Shaping an antibody against an AlpA family transcriptional regulator

The target is an AlpA family transcriptional regulator: MANANLNISVIEKRMLKQTEAADYTGLPVKHFKATCPVQPVEMRPGTILWDKRDLDKWIDAMKEGAEMATQDAILGKL

The starting antibody Fv, with its heavy (H:) and light (L:) chains each numbered sequentially, is: VH: QVQLQESGPGLVKPSQTLSLTCSFSGFSLSTAGVGVGWIRQPSGKGLEWLAHIYWDDDKSYNPSLKSRLTISKDTSKNQVSLKITSVTAADTAVYFCAHRPIYLIALAYWGQGTLVTVSS VL: DIQMTQSTSSLSASVGDRVTITCRASQSISGYLNWYQQKPGKAVKLLIYYASSLQSGVPSRFSGSGSGTDYTLTISSLQQEDFATYFCQQNFDGLFTFGQGTKLEIK

Co-folded model of the target and the binder:
Amino acid sequence: MANANLNISVIEKRMLKQTEAADYTGLPVKHFKATCPVQPVEMRPGTILWDKRDLDKWIDAMKEGAEMATQDAILGKL
Amino acid sequence: QVQLQESGPGLVKPSQTLSLTCSFSGFSLSTAGVGVGWIRQPSGKGLEWLAHIYWDDDKSYNPSLKSRLTISKDTSKNQVSLKITSVTAADTAVYFCAHRPIYLIALAYWGQGTLVTVSS
Amino acid sequence: DIQMTQSTSSLSASVGDRVTITCRASQSISGYLNWYQQKPGKAVKLLIYYASSLQSGVPSRFSGSGSGTDYTLTISSLQQEDFATYFCQQNFDGLFTFGQGTKLEIK
Repeated sequence: MANANLNISVIEKRMLKQTEAADYTGLPVKHFKATCPVQPVEMRPGTILWDKRDLDKWIDAMKEGAEMATQDAILGKL
Repeated sequence: QVQLQESGPGLVKPSQTLSLTCSFSGFSLSTAGVGVGWIRQPSGKGLEWLAHIYWDDDKSYNPSLKSRLTISKDTSKNQVSLKITSVTAADTAVYFCAHRPIYLIALAYWGQGTLVTVSS
Repeated sequence: DIQMTQSTSSLSASVGDRVTITCRASQSISGYLNWYQQKPGKAVKLLIYYASSLQSGVPSRFSGSGSGTDYTLTISSLQQEDFATYFCQQNFDGLFTFGQGTKLEIK
């Protein structure tokens, strides 16, 4: 009877703070700020977050060797 | 319709502190990803980046000048300021401010520049 | 620190010529290279960002290319109004380092 069920529910974040977004892309924050063209979202006044799906699109474009046209699509077409 | 305009003292004596103000319109430093930078150009010479400030008040400085530079912003006034301490004749230049939107990751819009002369 | 080198300080060409201006980084900058045009009495103008993307309002005769350490700006058919100084600039490391500039003189 002394057994307790440990239930751990981990919700994977979709909306990331700047430090988390940088970590997700594997970049130091200074590099992330200098190089990532993904526009963050202001979810509430003063709450600026990066959508992980937008970061994924950027990463996928880099993996496929796309140079600049994909960044324009990520940056401005939302 | 992004516009930036620099203002400064015109003439500064050696060893004094040079203060510059960039006033802008068409964007806000409250917008995530936005930044403003300062660049200078001595007469007949190239462009030298000095400092950059982001919407979240994070700052970057040219490492060779960092000990003499202070960048700051006043978001409510749409202004960015640069101070350069201990000026010499080598600081005589045209000073520009420029806006960096996140989606370009580049200094996309520049002011016309303001001349500052350091002379005794 | 990343240094940017434009080995040619001045270049002369005729209207209608194809002109190439080069820029070299001291280490790979992964395409984080911008090109600017400066004319006397005018604001500095962004031409190309991220190595090859053309800024809005820039004529299509301008193009950028390159990767790694070596980058080029090309003007496919030089016009009289293209007399200017051209600067490359990297932003890979959070610093905005400029090359020395290349002055294009039209003859």

Every structure and outcome here comes from computational prediction, and none has been confirmed by experiment.

Q: With H:p.Ile102Gly + H:p.Leu104Gly, does the binder become less sticky toward the target?

A: No, it is predicted to become far stickier. The starting antibody has no reliable placement on the target, but trimming these two CDR-H3 side chains gives it one. H:Gly104 forms a backbone-to-backbone hydrogen bond with target Lys33, while H:Gly102 grazes target Gln39. Glycine, small and flexible, probably lets the loop's backbone approach closely. This mutant becomes the incumbent, the design on which further substitutions are made.

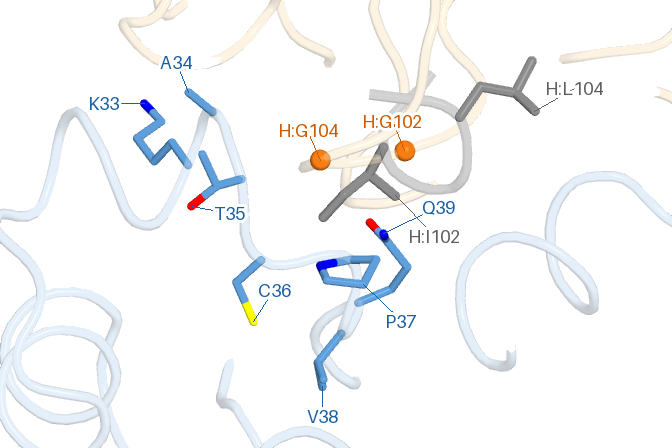
H:p.Ile102Gly + H:p.Leu104Gly beside target Lys33 through Gln39, with old side chains in gray, new residues in orange and the target in blue. The close-ups each come from a single predicted structure, whose polar contacts are dashed; the text counts only contacts that most of the models share.

Q: With H:p.Gly104Pro + H:p.Ile105Ser, is binding tightened or loosened?

A: Greatly loosened, by the look of the prediction, and no convincing complex remains. Proline restricts the backbone and lacks an amide hydrogen, which could disrupt the bond from H:Gly104 to target Lys33. Serine gives up the hydrophobic bulk that H:Ile105 rests against target Gln71, Ile74 and Leu75. Either could be responsible.

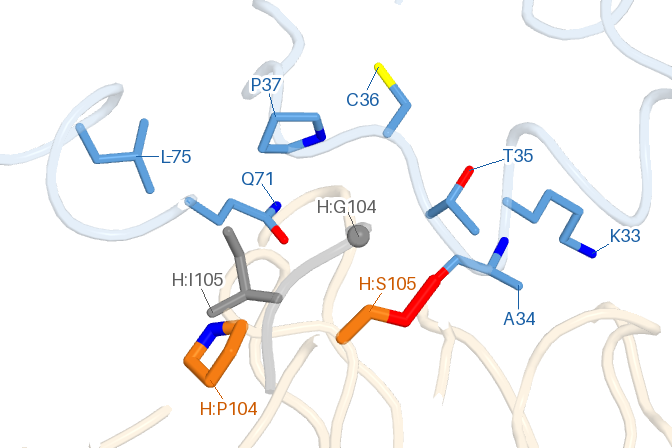
H:p.Gly104Pro + H:p.Ile105Ser near target Lys33 through Pro37, Gln71 and Leu75.

Q: For binding, is H:p.Ala32Trp + L:p.Asn91Met an upgrade or a downgrade?

A: A large predicted downgrade, with no dependable docking. In the incumbent, H:Ala32 of CDR-H1 nestles against target Pro40 and Ile48, and L:Asn91 of CDR-L3 brushes target Ala34 and Thr35. Tryptophan may be too big for the alanine's niche, though the methionine cannot be ruled out.

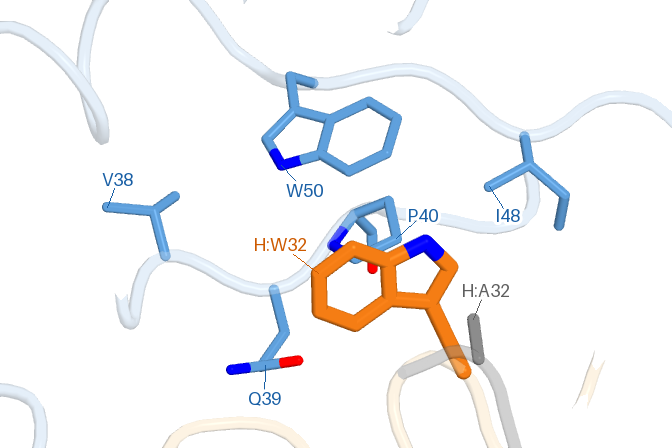
H:p.Ala32Trp overlaid on the incumbent's pose, near target Pro40, Ile48 and Trp50.

Q: Is H:p.Tyr103Thr + L:p.Gly94Gln expected to increase affinity?

A: No; a decrease is expected. H:Tyr103 lies against target Lys33, Gln39, Pro40 and Trp50, and its backbone hydrogen-bonds to Gln39. Of these, threonine keeps only Lys33, adding a bond to the backbone of target Cys36.

Where L:Gly94 skims target Ala34, glutamine leans on target Lys30 and bonds to its backbone. H:Trp55 also gains contact with target Trp50, and H:Asp56 a salt bridge with target Lys33. These gains apparently fail to replace the broad aromatic surface, so the incumbent stays.

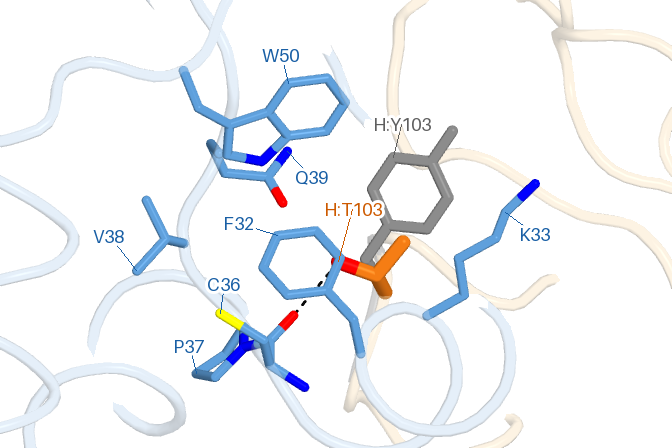
H:p.Tyr103Thr among target Lys33, Cys36, Gln39 and Trp50.

Q: Where does H:p.Gly102Ala + L:p.Ser56Gln stand relative to the incumbent?

A: Far behind in predicted binding, without a settled position on the target. L:Ser56 in CDR-L2 has no consistent contact to lose, and H:Gly102 only grazes target Gln39, so the contacts explain little. The heavy-chain loop may need a shape that glycine adopts more easily than alanine.

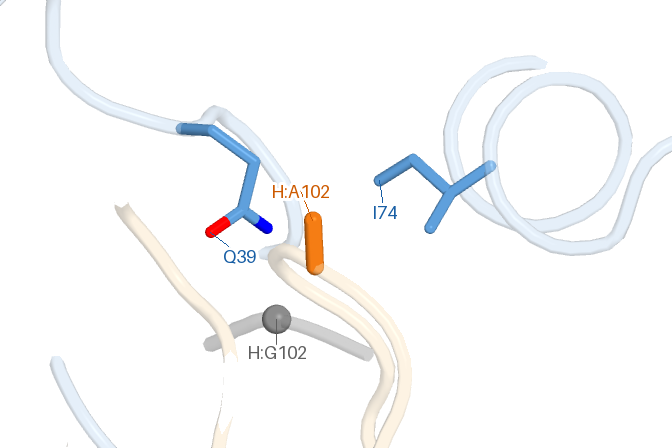
H:p.Gly102Ala overlaid on the incumbent's pose, with target Gln39 and Ile74.

Q: In the model, does H:p.Tyr103Arg + H:p.Gly104Asn tighten or loosen the complex?

A: It loosens the modelled complex severely, leaving no trustworthy arrangement. Arginine replaces the aromatic ring with a positive charge near target Lys33, and asparagine adds a side chain where the backbone bonds to that same lysine. Repulsion and crowding are both plausible.

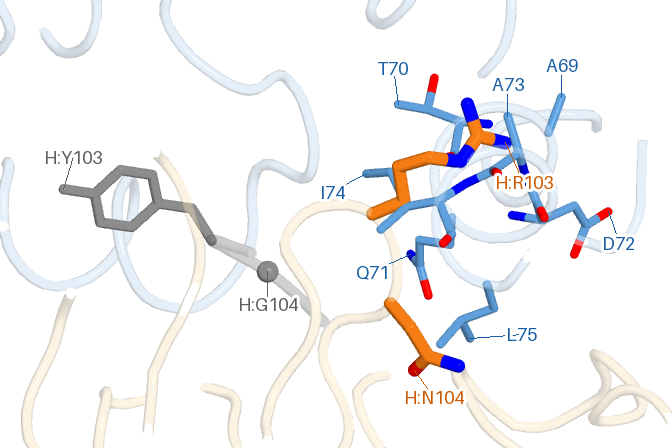
H:p.Tyr103Arg + H:p.Gly104Asn overlaid on the incumbent's pose, with target Ala69 through Leu75.

Q: Does H:p.Gly104Leu + L:p.Asp93Asn make the binder less sticky?

A: Yes, far less sticky in the prediction, and its placement becomes uncertain. L:Asp93 bonds to target Lys30 through its backbone, which asparagine could in principle do too. Suspicion therefore falls on H:Leu104, which restores the starting bulk where glycine meets target Lys33.

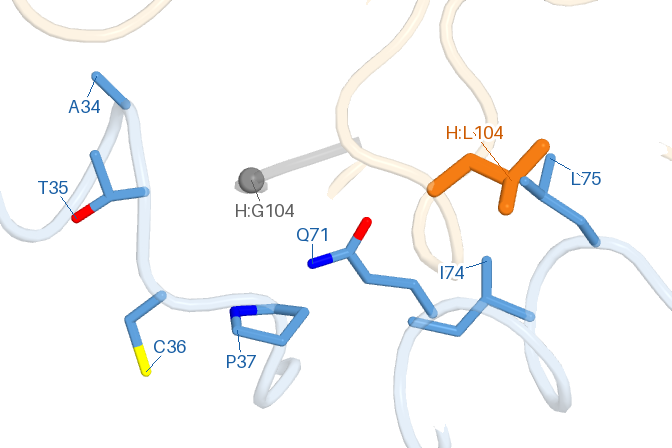
H:p.Gly104Leu overlaid on the incumbent's pose, near target Ala34 through Pro37, Gln71 and Leu75.

Q: With H:p.Ala32Trp + H:p.Gly104Ala, is binding tightened or loosened?

A: Much loosened, going by the model, which finds no clear way to dock it. Both substitutions enlarge small interface residues, H:Ala32 against target Pro40 and Ile48, and H:Gly104 against target Lys33. Each position has now featured in several failures, but their shares here cannot be separated.

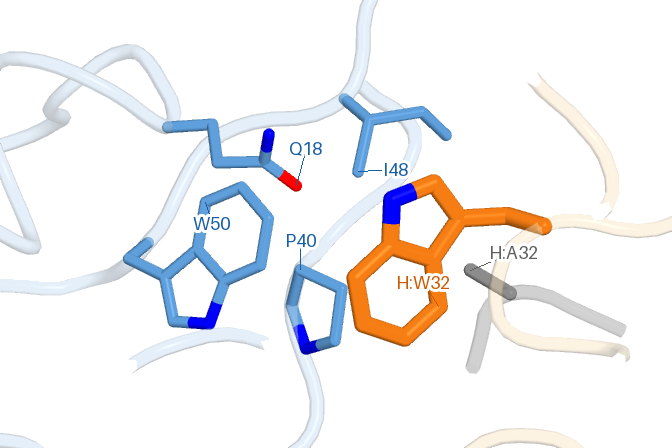
H:p.Ala32Trp with target Gln18, Pro40, Ile48 and Trp50.

Q: Is L:p.Tyr49Trp an upgrade or a downgrade for binding?

A: A predicted downgrade. The framework residue L:Tyr49 sits against target Gln71, Asp72 and Leu75 and hydrogen-bonds to Asp72. Tryptophan, larger and lacking the hydroxyl, meets target Pro37 instead, and the antibody shifts.

CDR-H2 gains contacts with target Lys33 and Ala34, but H:Ala32, H:Trp55 and H:Ile105 lose target Pro40, Ile48 and Gln71, respectively. As a lone substitution, this shows that the model prefers tyrosine here, and the tyrosine stays.

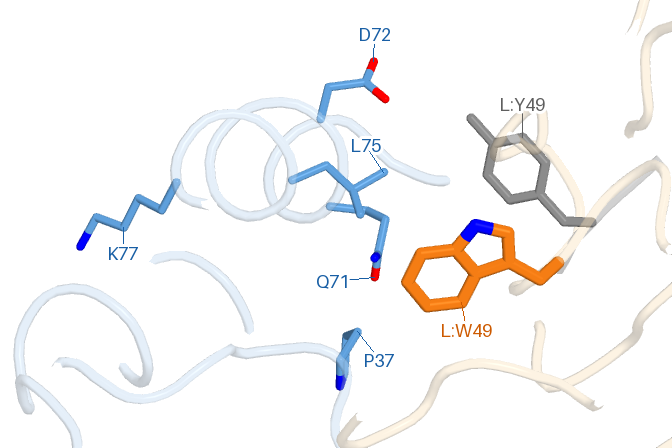
L:p.Tyr49Trp near target Pro37, Gln71, Asp72 and Leu75.

Q: Is L:p.Asp93Tyr + L:p.Gly94Tyr expected to increase affinity?

A: Yes, an increase is expected. In CDR-L3, L:Tyr93 gives up the backbone bond to target Lys30 and only brushes target His31 and Ala34. L:Tyr94 rests against Lys30, whose long hydrocarbon stem suits an aromatic ring, whereas glycine merely skims Ala34.

Some of the benefit may arise in CDR-H2. H:Asp56 and H:Asp58 gain salt bridges with target Lys33 and Lys30, respectively, and the H:Lys59 backbone bonds to Lys30. Together these changes seem to outweigh lost contacts with target Pro40, Ile48 and Ile74. Both tyrosines are carried forward.

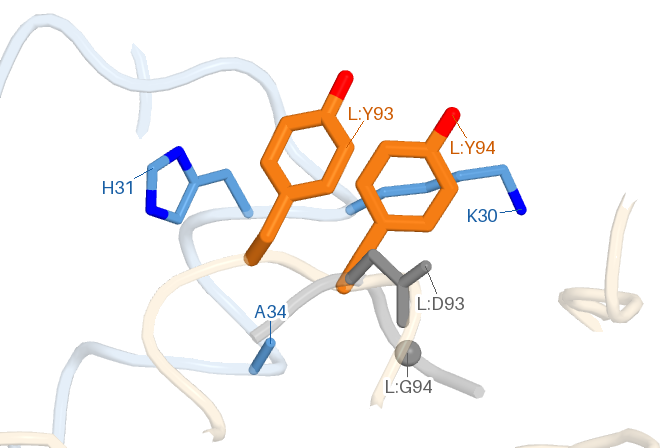
L:p.Asp93Tyr + L:p.Gly94Tyr beside target Lys30, His31 and Ala34.

Q: Where does H:p.Gly104Val + L:p.Tyr49Trp stand against this incumbent?

A: Far behind in computed binding, with no credible placement. H:Gly104 now bonds backbone to backbone with target Lys33 and Cys36, a close approach that branched valine would probably obstruct. L:Tyr49 has no regular contact in this incumbent, although its earlier result suggests that tryptophan could add to the damage.

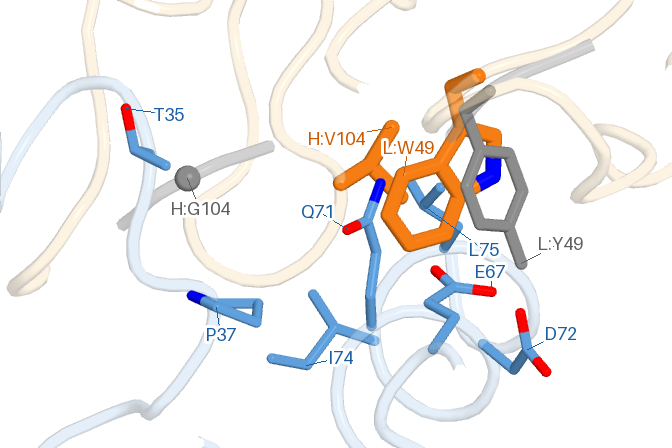
H:p.Gly104Val + L:p.Tyr49Trp overlaid on the incumbent's pose, near target Thr35, Pro37, Gln71 and Leu75.

Q: In the model, does L:p.Tyr32Leu + L:p.Ser53Arg tighten or loosen the complex?

A: Neither; modelled binding is about the same. L:Tyr32 in CDR-L1 touches target Thr35 and Met62, and leucine keeps only Thr35. Neither serine nor arginine at light-chain position 53 engages the target consistently. The ring seems dispensable in this pairing, but neither substitution is kept.

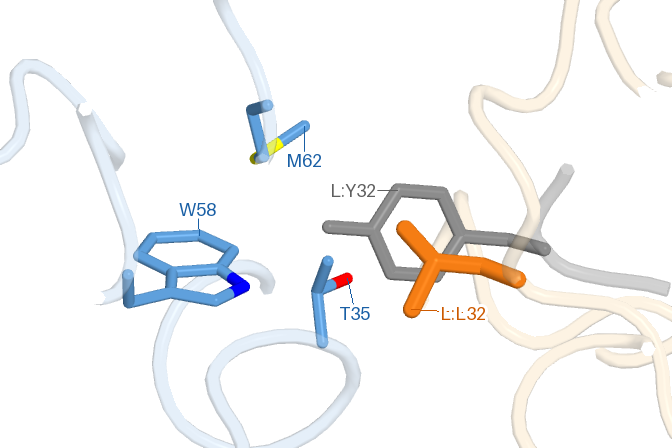
L:p.Tyr32Leu with target Thr35, Trp58 and Met62.

Q: With H:p.Gly102Gln + L:p.Tyr49Trp, does the binder become less sticky?

A: Yes, it is predicted to be far less sticky, and no well-defined complex forms. The slight contact between H:Gly102 and target Gln39 hardly accounts for that. Tryptophan alone does less harm in an earlier incumbent, which again hints that the loop depends on glycine for its shape.

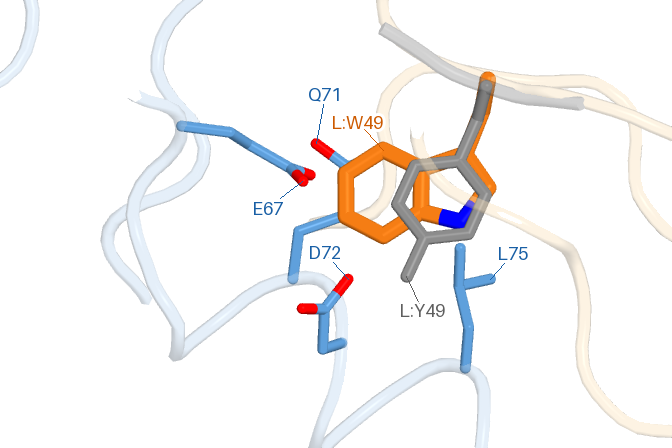
L:p.Tyr49Trp overlaid on the incumbent's pose, with target Glu67, Gln71, Asp72 and Leu75.

Q: With H:p.Ala108Gln + L:p.Tyr32Phe, is binding tightened or loosened?

A: Tightened, by the look of the model. L:Phe32 keeps the contacts with target Thr35 and Met62 while shedding a hydroxyl, which may suit the nonpolar methionine. H:Gln108 in CDR-H3, like the alanine before it, makes no lasting contact.

Elsewhere, H:Trp55 regains target Ile48, H:Tyr103 loses target Pro40, and backbone bonds from H:Gly104 to target Cys36 and from L:Asn91 to target Thr35 disappear. This mixed picture does not clearly explain the gain. Both substitutions join the incumbent.

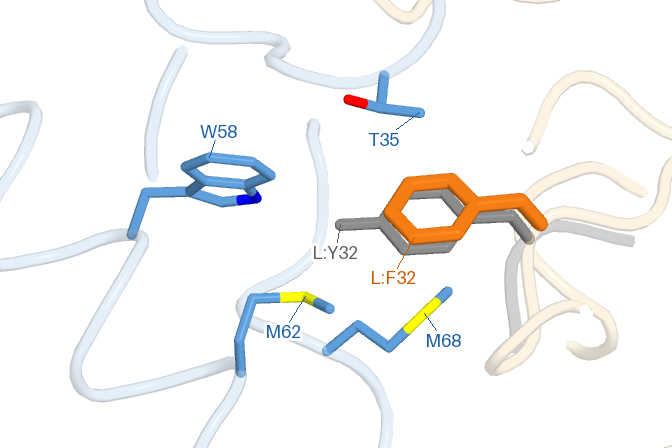
L:p.Tyr32Phe with target Thr35, Trp58, Met62 and Met68.

Q: For binding, is H:p.Leu107Phe an upgrade or a downgrade?

A: A predicted upgrade, and it is kept. Neither side chain at this CDR-H3 position steadily touches the target, so the ring probably acts indirectly, perhaps by adjusting how the loops sit. H:Tyr54 gains a hydrogen bond to the backbone of target Lys33, H:Pro101 meets target Leu75, and L:Ser53 bonds to target Glu67. In exchange, H:Ser60 loses its bond to target Lys30, and H:Arg100 its bond to the backbone of target Ala34.

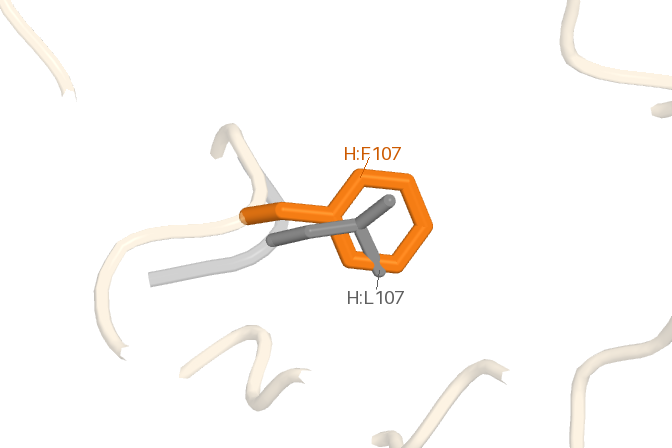
H:p.Leu107Phe, with no target residue close enough to be drawn.

Q: Is H:p.Gly104Ser + L:p.Phe32Tyr expected to increase affinity?

A: No; a large decrease is expected. H:Ser104 loses the backbone bond to target Lys33 and only grazes target Gln39. L:Tyr32 keeps target Thr35 but trades Met62 for contact and a hydrogen bond with target Trp58.

The antibody shifts, gaining contacts around target Lys33 and Ala34 while losing others at Gln18, Ile48 and Leu75. Since earlier incumbents accommodate L:Tyr32, serine is the likelier main cause.

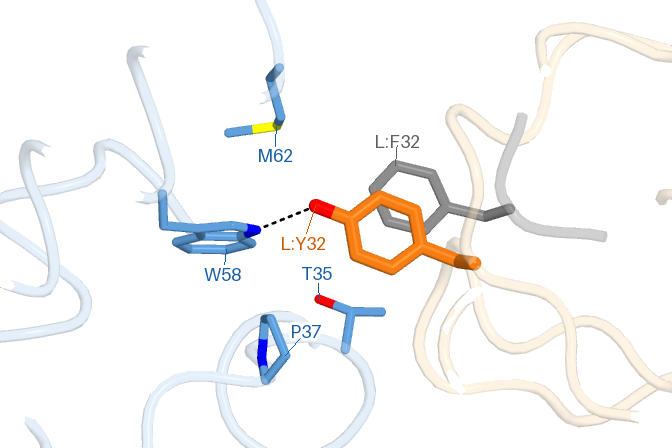
L:p.Phe32Tyr with target Thr35, Pro37, Trp58 and Met62.

Q: Where does H:p.Ala106Pro stand relative to the incumbent?

A: Roughly level in predicted binding. The backbone of H:Ala106 in CDR-H3 hydrogen-bonds to target Gln71, whereas proline, with no amide hydrogen, makes no stable contact. H:Ile105 and L:Tyr49 also stop resting against Gln71, and H:Pro101 leaves target Leu75. New contacts from L:Phe32 to target Trp58 and from L:Phe96 to target Ala34 may compensate. The alanine stays.

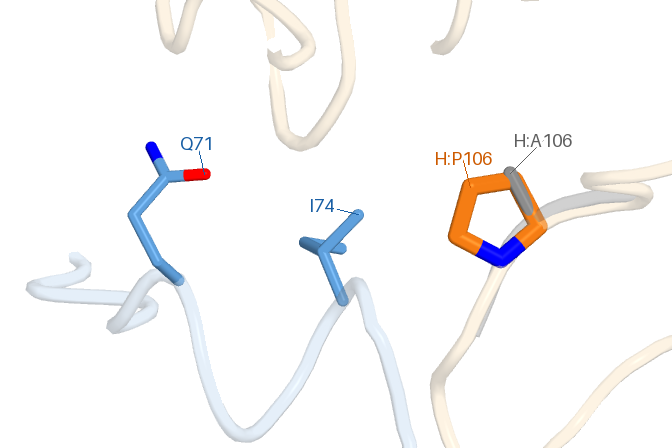
H:p.Ala106Pro beside target Gln71 and Ile74.

The best design overall carries H:p.Ile102Gly + H:p.Leu104Gly + H:p.Leu107Phe + H:p.Ala108Gln + L:p.Tyr32Phe + L:p.Asp93Tyr + L:p.Gly94Tyr. It has a confidently modelled interface and is predicted to bind far better than the start.

Its sequence is: VH: QVQLQESGPGLVKPSQTLSLTCSFSGFSLSTAGVGVGWIRQPSGKGLEWLAHIYWDDDKSYNPSLKSRLTISKDTSKNQVSLKITSVTAADTAVYFCAHRPGYGIAFQYWGQGTLVTVSS VL: DIQMTQSTSSLSASVGDRVTITCRASQSISGFLNWYQQKPGKAVKLLIYYASSLQSGVPSRFSGSGSGTDYTLTISSLQQEDFATYFCQQNFYYLFTFGQGTKLEIK

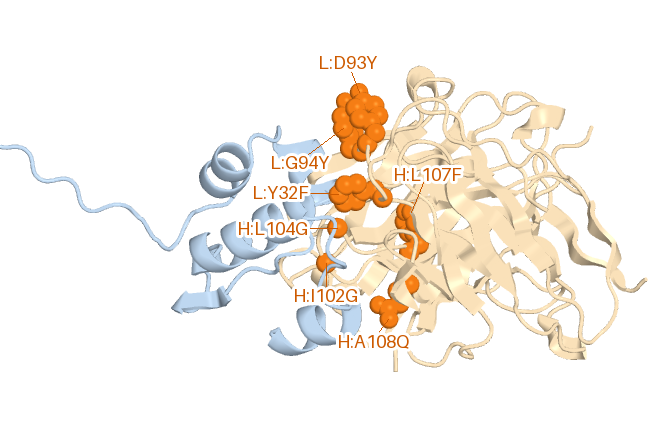
The whole final complex, with the target in pale blue, the binder in pale orange and side chains that differ from the start as orange spheres.

Against this target, the predictions favor above all a CDR-H3 with an aromatic residue between two glycines. H:Gly104 bonds to the backbone of target Lys33, H:Tyr103 lies against target Gln18, Phe32, Lys33 and Trp50, and H:Gly102 probably permits the necessary bend. Farther along the loop, H:Phe107 is preferred to leucine despite making no steady contact.

Around that core, the favored design meets target Lys30 and Lys33 with the acidic H:Asp56 and H:Asp58. It also offers aromatic rings: H:Tyr54 at target Lys33, L:Tyr93 and L:Tyr94 around target Lys30 and His31, and L:Phe32 at target Thr35 and Met62, where leucine also seems tolerable. On the target's Glu67 to Leu75 stretch, H:Pro101, H:Ile105 and L:Tyr49 supply packing, while the polar L:Ser53, L:Gln55 and L:Ser56 supply hydrogen bonds.

The predictions argue against tryptophan in place of L:Tyr49 and, from paired substitutions only, against tryptophan at H:Ala32 or losing the ring of H:Tyr103. Most consistently, though again always in pairs, they disfavor every side chain tried at H:Gly102 or H:Gly104, even one as small as alanine.